# Side-chain replacements in a minibinder against FtsZ

The target is the cell division protein FtsZ from Eubacteriales, possibly a single domain of it.

Target sequence: MGDIWAGQRNRPLRLLAVQLEKTRDNGTRNREFMGEELAGADILYLNSSAESYREVSELADWARQRGILVLWNPGRLKNARMLPTRGCVILQSELSAEDELEALRELFCTPSLTTTLDRETLVQTLQEASRARLAMVQASGSGKNRNLARSLACQGWQMPREGALVVSIGSSADCRLEEVVELWHGTVKRTGELDVLWGTAFNLEQSDTLRLVLMAVTPGMPNG

Starting binder sequence: MSEPERRLRRFYRRAARFFEEYEELARRFREEGDDDLLRFVNEFFKNFVEAMREELAEKLAEL

The predicted pose of the binder on its target:
């Protein structure tokens, strides 16, 4: 499948997702994905389902040399403390890989978010970051804001005390504006010590539905 | 009235309600000097208008 965004003038960021699998020869397969498709990406999302530290380090170094932002969810390597290279953000979430990718697509790729979410600043913030925590929750119908808060709590979400917070509010076209304002106010206003980037979009087809995507960004130590 | 026409009428009612909500909130936030909430509701309104335009085109095509 080709790049579906080719030919559009105001394209969202190009996010490429690579699932690193444990096979008999993982290293060889990972290198086969470094072709033209990878070279065109703005962001490389790596989700490791196996121990692939060497492959991740090689791919991250390659990407960094080309200015590609790397987001790496180490999966079962949750205790990995070292970044493979500079410019590789350790991504943490309680989401499935599929939902994690969907949340990242909302933050980086959804066209309507470009009117309120400053993606250049977002990328710059992540390039100086060591870690990012990601959450995505969705609720429909009566009591959706309360159900969103409950779902965040079930994911163990804790609002950061420092660093940056990225907020995306997705909405169906028939949501009441008061509900969106309430969600924004409860999320953004209470983060007075944080740098906050936020955006909204009418990107949900399911009726009377709100989605909240949150990314808490931890600044890194300057090493160079 | 056909089902597509009924869906279109519901669309217009929903849009009219949203515009009334926006004008009331924007006026209140402007009068209270709540610049953050005013900026938020204005940005959300812009996104709504774009989504509404796309939905209207779809509803009209169903006729």
């Amino acid at each position: 499948m080709g790049d579906i965004w080719a030919g559009q003038r105001n394209r969202p960021l190009r996010l490429l997702a690579v699932q690193l699998e444990k096979t008999r020869d993982n290293g060889t397969r990972n290198r086969e994905f470094m072709g033209e498709e990878l070279a065109g990406a703005d962001i490389l999302y790596l989700n490791s389902s196996a121990e692939s530290y060497r492959e991740v380090s090689e791919l991250a170094d390659w990407a960094r040399q080309r200015g590609i932002l790397v987001l790496w969810n180490p999966g079962r390597l949750k205790n990995a403390r070292m970044l493979p290279t500079r410019g590789c953000v350790i991504l943490q979430s309680e989401l499935s890989a599929e939902d994690e990718l969907e949340a990242l697509r909302e933050l980086f790729c959804t066209p309507s978010l470009t009117t309120t979410l400053d993606r250049e600043t977002l990328v710059q913030t992540l390039q100086e970051a060591s870690r990012a925590r990601l959450a995505m929750v969705q609720a429909s119908g009566s009591g959706k804001n309360r159900n969103l808060a409950r779902s965040l709590a079930c994911q163990g979400w804790q609002m950061p005390r420092e660093g940056a917070l990225v907020v995306s509010i997705g909405s169906s076209a028939d949501c009441r504006l008061e509900e969106v304002v309430e969600l924004w106010h409860g999320t953004v206003k209470r983060t007075g010590e944080l740098d906050v980037l936020w955006g909204t979009a009418f990107n949900l087809e399911q009726s009377d539905t709100l989605r909240l995507v949150l990314m808490a960004v931890t600044p890194g130590m300057p090493n160079g | 009235m056909s089902e597509p026409e009924r869906r279109l009428r519901r669309f217009y009612r929903r849009a009219a309600r949203f515009f009334e909500e926006y004008e009331e909130l924007a006026r209140r936030f402007r009068e209270e000097g709540d610049d953050d909430l005013l900026r938020f509701v204005n940005e959300f309104f812009k996104n709504f208008v774009e989504a509404m335009r796309e939905e209207l085109a779809e509803k009209l095509a169903e006729l």

All structures and binding outcomes described here are computed, not measured.

## Round 1: Leu25Phe

The starting design is our first template, meaning the best design so far, against which each replacement is judged. Its Leu25, in the first helix, rests against target Leu177. Under Leu25Phe, the predicted affinity falls sharply. No reliable bound arrangement emerges, so we can only infer that the rigid ring is too bulky for the space beside Leu177.

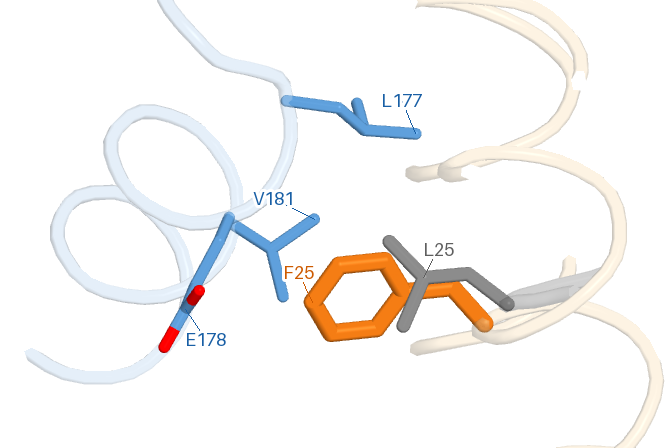
Leu25Phe near target Leu177, Glu178 and Val181, with the old side chain gray, the new one orange and the target's residues blue. Here and below, any dashes link polar atoms that lie close in one sampled model; the text counts only contacts that most of the models share.

## Round 2: Glu21Met

Binder Glu21, also in the first helix, forms a salt bridge with target Arg176 and both lies against Leu177 and hydrogen-bonds to its backbone. Relative to the template, Glu21Met gives a far poorer predicted binder, with no dependable placement on the target. Methionine has comparable reach but no charge, which suggests that the carboxylate is what counts.

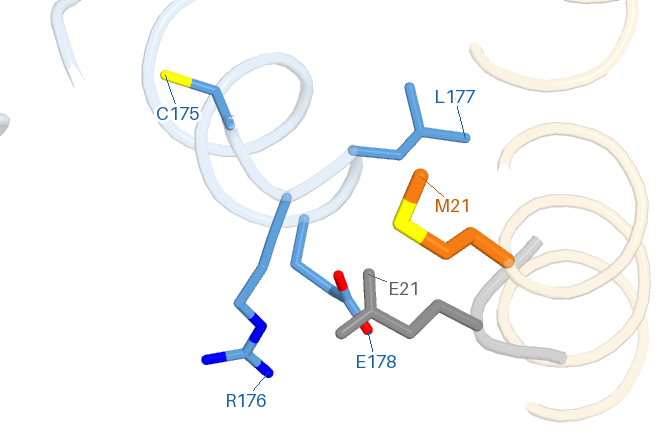
Glu21Met beside target Cys175, Arg176, Leu177 and Glu178.

## Round 3: Glu21Leu

Here a branched hydrocarbon replaces the same glutamate, the partner of target Arg176 and Leu177. Glu21Leu makes predicted binding much weaker, and the docking is uncertain. Leucine might nestle against Leu177, but that apparently cannot pay for losing the salt bridge and the backbone hydrogen bond.

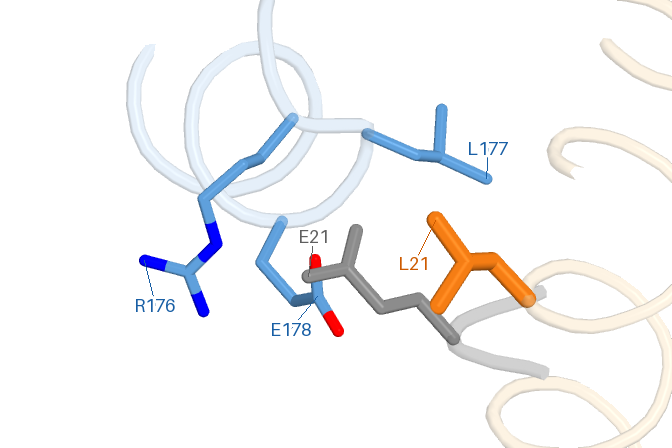
Glu21Leu with target Arg176, Leu177 and Glu178.

## Round 4: Glu21Trp

Tryptophan puts a large aromatic ring where Glu21 meets target Arg176 and the Leu177 backbone. With Glu21Trp, the computed affinity drops steeply, and the binder finds no convincing pose. An indole can stack on arginine in principle, but it cannot accept hydrogen bonds as a carboxylate does, and its bulk may add to the trouble.

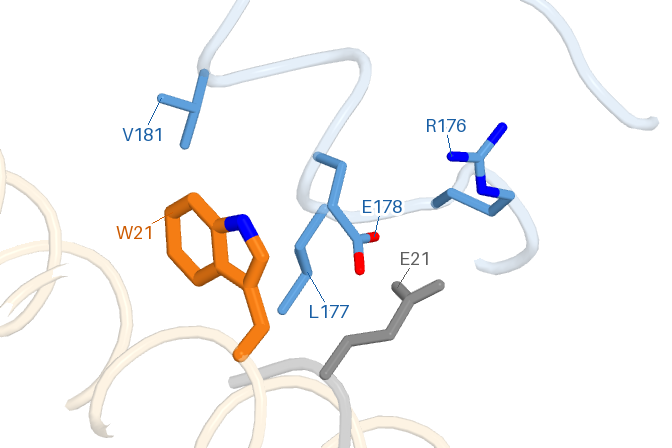
Glu21Trp among target Arg176, Leu177, Glu178 and Val181.

## Round 5: Phe29Trp

Binder Phe29, further along the first helix, leans on Val181 in the target's helix. Compared with the template, Phe29Trp is predicted to bind far less well. The resulting complex is too uncertain to read contacts from. Since the side chain stays aromatic, size or shape is the likely problem.

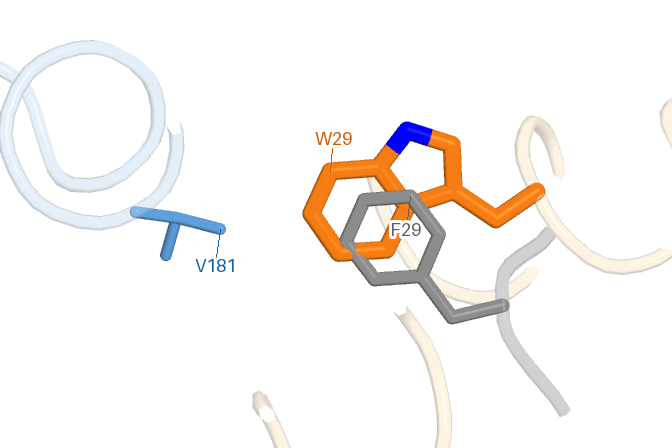
Phe29Trp next to target Val181.

## Round 6: Leu37Phe

In the binder's second helix, Leu37 sits against target Trp184 and His185. Leu37Phe weakens modelled binding severely and leaves no trustworthy pose. Aromatic neighbours might seem to invite another ring, but leucine's smaller, more adaptable shape probably fits them better.

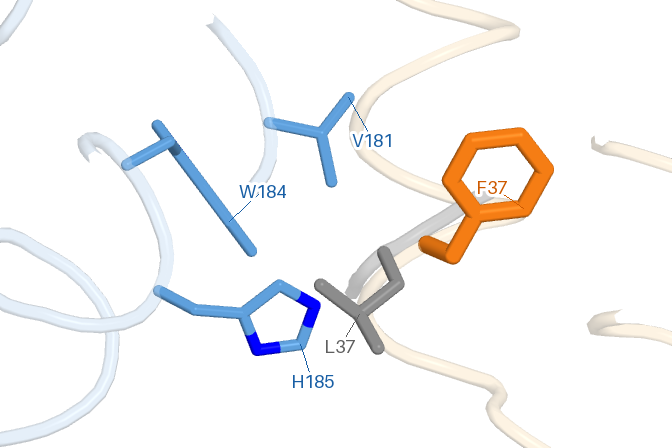
Leu37Phe facing target Val181, Trp184 and His185.

## Round 7: Phe44Asn

Binder Phe44, in the second helix, covers a largely nonpolar patch made by target Leu177, Val180, Thr200 and Phe202. Under Phe44Asn, the predicted affinity goes down.

The asparagine only grazes target Trp198, and the binder shifts. Its Arg17 gains a hydrogen bond to the target's Ala173 backbone, while its Val41 leaves Leu177 and its Glu43 leaves Thr116. A small amide is presumably unable to fill the space the ring occupied.

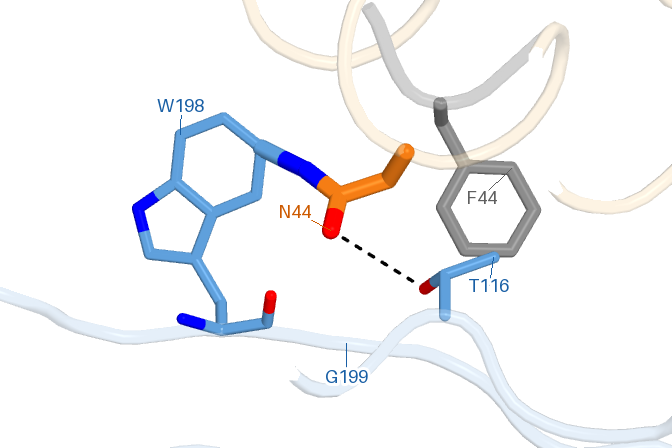
Phe44Asn with target Thr116, Trp198 and Gly199, the old binder superposed on the new pose.

## Round 8: Phe40Met

One turn earlier, binder Phe40 spans target Val180, Val181 and Trp184 on the helix and Trp198 and Thr200 on a strand. Against the template, Phe40Met yields a poorer predicted binder whose placement is unresolved. Methionine is hydrophobic too, so the broad, flat shape of the ring seems to matter.

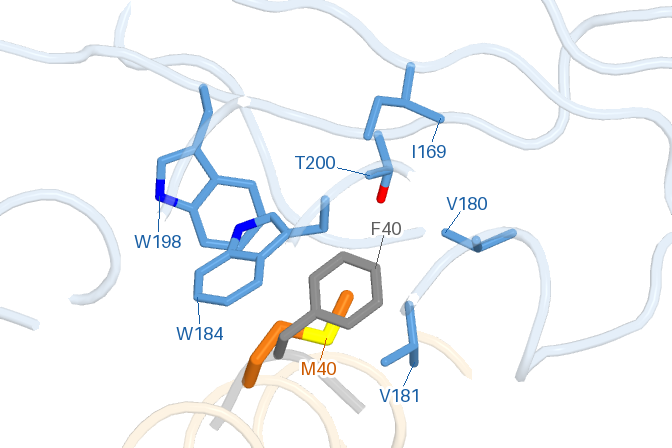
Phe40Met amid target Ile169, Val180, Val181, Trp184, Trp198 and Thr200.

## Round 9: Glu21Asn

Asparagine offers a polar group in place of the glutamate that engages target Arg176 and the Leu177 backbone. Glu21Asn makes computed binding far weaker, again without a credible pose. The amide is neutral and has a shorter reach. Taken with methionine, leucine and tryptophan, this points to a need for a well-placed negative charge.

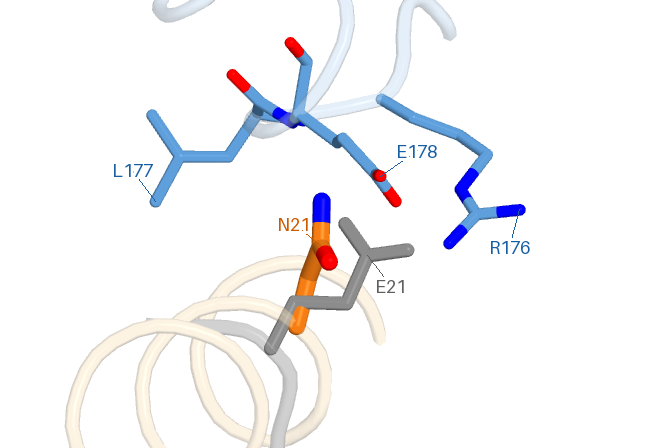
Glu21Asn alongside target Arg176, Leu177 and Glu178.

## Round 10: Arg14Met

Binder Arg14, in the first helix, only brushes the target loop residues Ala173 and Asp174. Under Arg14Met, the predicted affinity hardly moves, and the template stays as it is.

The methionine settles on Ala173 and the pose shifts. Binder Arg17 gains hydrogen bonds to the backbone of target Ala173 and Cys175, and binder Phe18 reaches Phe202. Meanwhile, binder Val41, Glu43 and Phe44 lose touch with target Leu177, Thr116 and Val180, respectively. The gains and losses may simply cancel.

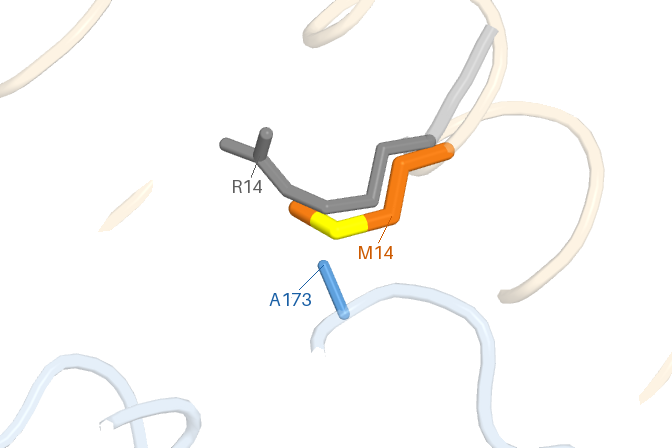
Arg14Met by target Ala173, with the old binder overlaid on the new pose.

## Round 11: Tyr22Ala

Tyr22, in the binder's first helix, makes only glancing contact with target Leu177. Relative to the template, Tyr22Ala is expected to be a poorer binder.

Alanine keeps that marginal contact, but the binder repositions. Its Phe44 trades target Phe202 for Trp198, and its Val41 and Glu43 come away from Leu177 and Thr116. Binder Arg17 now hydrogen-bonds to the target's Ala173 backbone, and binder Glu54 meets target Trp5. The tyrosine's own target contact does not explain the loss; perhaps it braces the binder's helices.

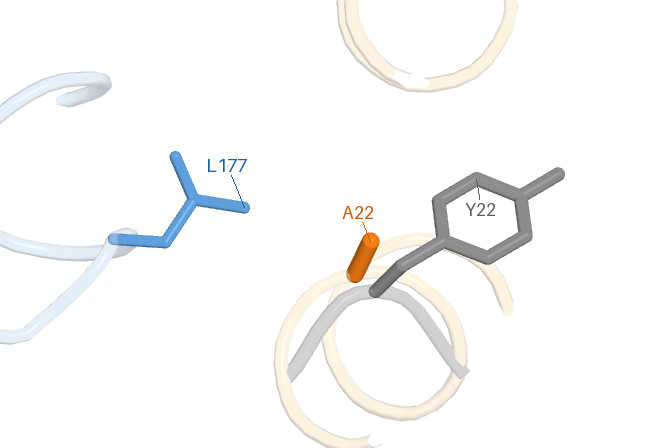
Tyr22Ala near target Leu177, with the old binder laid over the new pose.

## Round 12: Phe40Tyr

This replacement adds a hydroxyl to the binder ring lying among target Val180, Val181, Trp184, Trp198 and Thr200. Phe40Tyr makes predicted binding weaker, and the complex has no well-defined arrangement. The hydroxyl may lack either room or a hydrogen-bonding partner in this mostly nonpolar site.

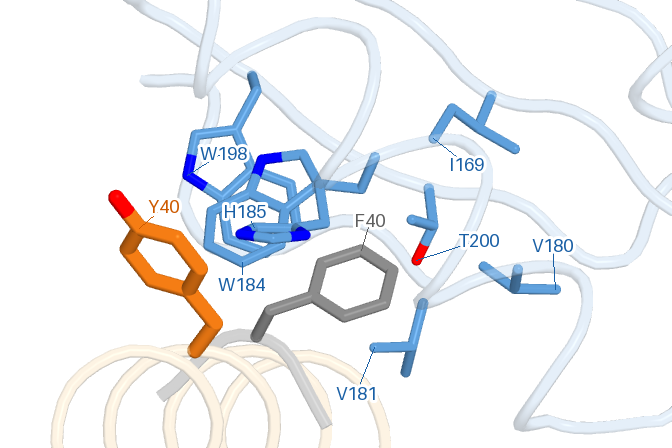
Phe40Tyr surrounded by target Ile169, Val180, Val181, Trp184, His185, Trp198 and Thr200.

## Round 13: Phe18Gly

Binder Phe18 is another first-helix residue pressed against target Leu177. With Phe18Gly, the modelled affinity declines. Glycine makes no lasting contact with the target, and binder Val41 and Glu43 lose their contacts with Leu177 and Thr116. Removing the ring probably uncovers part of Leu177, and glycine may also loosen the helix.

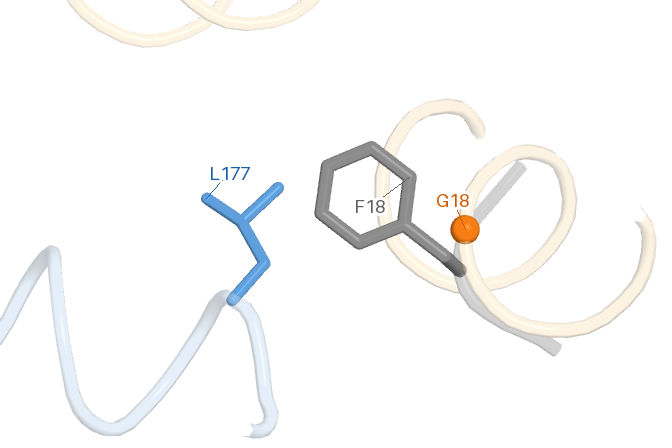
Phe18Gly opposite target Leu177.

## Round 14: Phe40His

Histidine brings a smaller, polar ring to the site where binder Phe40 joins the target's helix to Trp198 and Thr200. Compared with the template, Phe40His makes a poorer predicted binder, and its pose is in doubt. Together with methionine and tyrosine, it suggests that the site prefers a side chain both flat and wholly nonpolar.

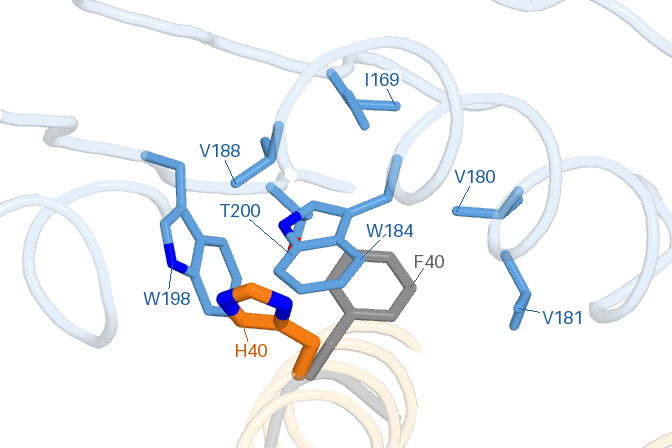
Phe40His with target Ile169, Val180, Val181, Trp184, Val188, Trp198 and Thr200, the variant superposed on the earlier design's pose.

## Round 15: Phe44Tyr

Here a hydroxyl is added to binder Phe44, the ring covering target Leu177, Val180, Thr200 and Phe202. Phe44Tyr makes predicted binding much stronger, and this variant becomes the template.

The tyrosine keeps all of those contacts and adds a hydrogen bond to Ser171 on a target strand. The likely advantage is that the ring still fills the patch, as asparagine could not, while the hydroxyl finds a partner. The same chemical change lowers predicted binding at position 40, so the value of a hydroxyl depends on its surroundings.

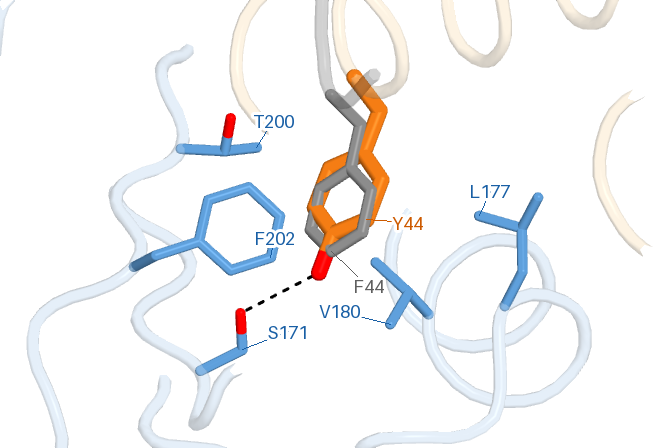
Phe44Tyr with target Ser171, Leu177, Val180, Thr200 and Phe202.

## Round 16: Asp36Glu

In the template, now carrying Tyr44, second-helix Asp36 just skims target Trp184. Under Asp36Glu, the computed affinity is essentially unchanged, and the replacement is not kept. The longer side chain does lie against Trp184, but this probably peripheral contact seems to add little.

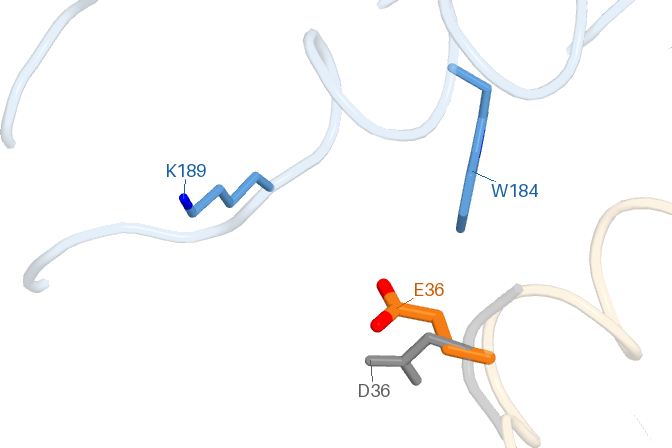
Asp36Glu near target Trp184 and Lys189.

## Round 17: Glu23Asp

Glu23, in the binder's first helix, has no persistent contact with the target. Relative to the template, Glu23Asp gives an equivalent predicted binder and is not carried forward. Aspartate keeps the charge and likewise stays clear of the target. Binder Glu43 loses its contact with target Thr116, apparently at little cost.

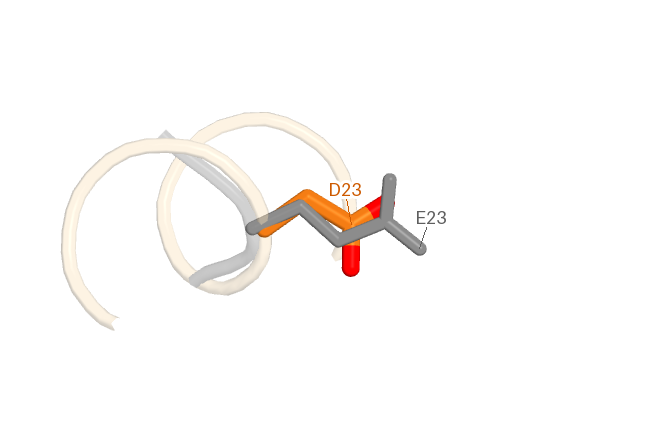
Glu23Asp, with no target residue close enough to be drawn.

## Round 18: Phe48Lys

Binder Phe48, in the second helix, rests on Phe202 in a target loop. Phe48Lys makes predicted binding stronger, and the replacement joins Tyr44 in the template.

Lysine still lies along Phe202 and adds a hydrogen bond to the backbone of target Ala173. Its methylene chain can plausibly stand in for the ring while its amino group reaches a carbonyl. That appears to outweigh the contacts lost between binder Phe40 and target Thr200 and between binder Glu43 and target Thr116.

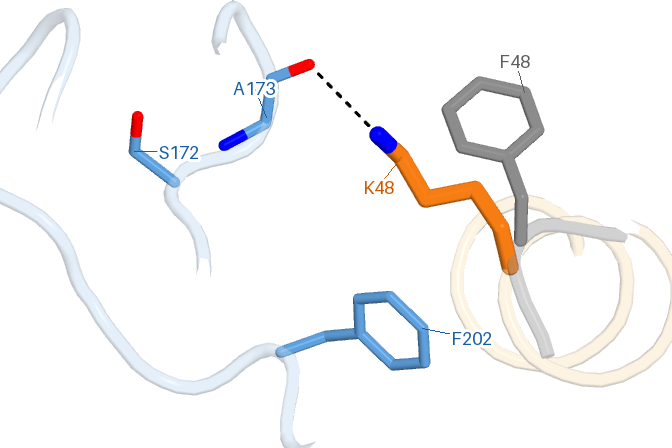
Phe48Lys with target Ser172, Ala173 and Phe202.

## The resulting design

The best design overall is Phe44Tyr+Phe48Lys. It is predicted to bind far better than the starting design, with a confidently modelled interface.

Final binder sequence: MSEPERRLRRFYRRAARFFEEYEELARRFREEGDDDLLRFVNEYFKNKVEAMREELAEKLAEL

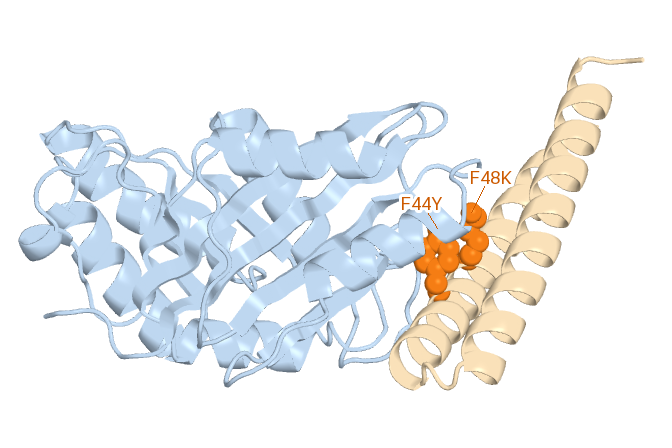
The whole final complex, with the target pale blue, the binder pale orange and the side chains that differ from the start as orange spheres.

## What this target wants from a binder

The predictions favor close nonpolar packing along the target helix from Leu177 to His185. Binder Phe18, Leu25, Val41 and Tyr44 gather around Leu177, Phe29 meets Val181, and Leu37 meets Trp184 and His185. Position 40 does best as phenylalanine, bridging that helix and Trp198, and tolerates none of methionine, tyrosine or histidine without a predicted loss.

They also favor polar groups with specific partners. Position 21 needs glutamate, among the residues tried, for target Arg176 and the Leu177 backbone. Position 44 prefers tyrosine, which combines packing with a bond to Ser171, and position 48 prefers lysine, which touches Phe202 and reaches the Ala173 backbone. The final model also has binder Arg17 bonded to the Asp174 backbone, Arg28 paired with Glu178, Asn47 bonded to Thr114, Thr115 and Thr200, and Ala51 against Phe202, though these binder positions are untested.

The models argue against neutral residues at 21, bulkier side chains at 25, 29 and 37, and stripping the rings from 18, 22 or 44. The replacements tried at 14, 23 and 36 make little predicted difference. The most promising move is to preserve existing packing while adding a hydrogen bond to a partner already within reach.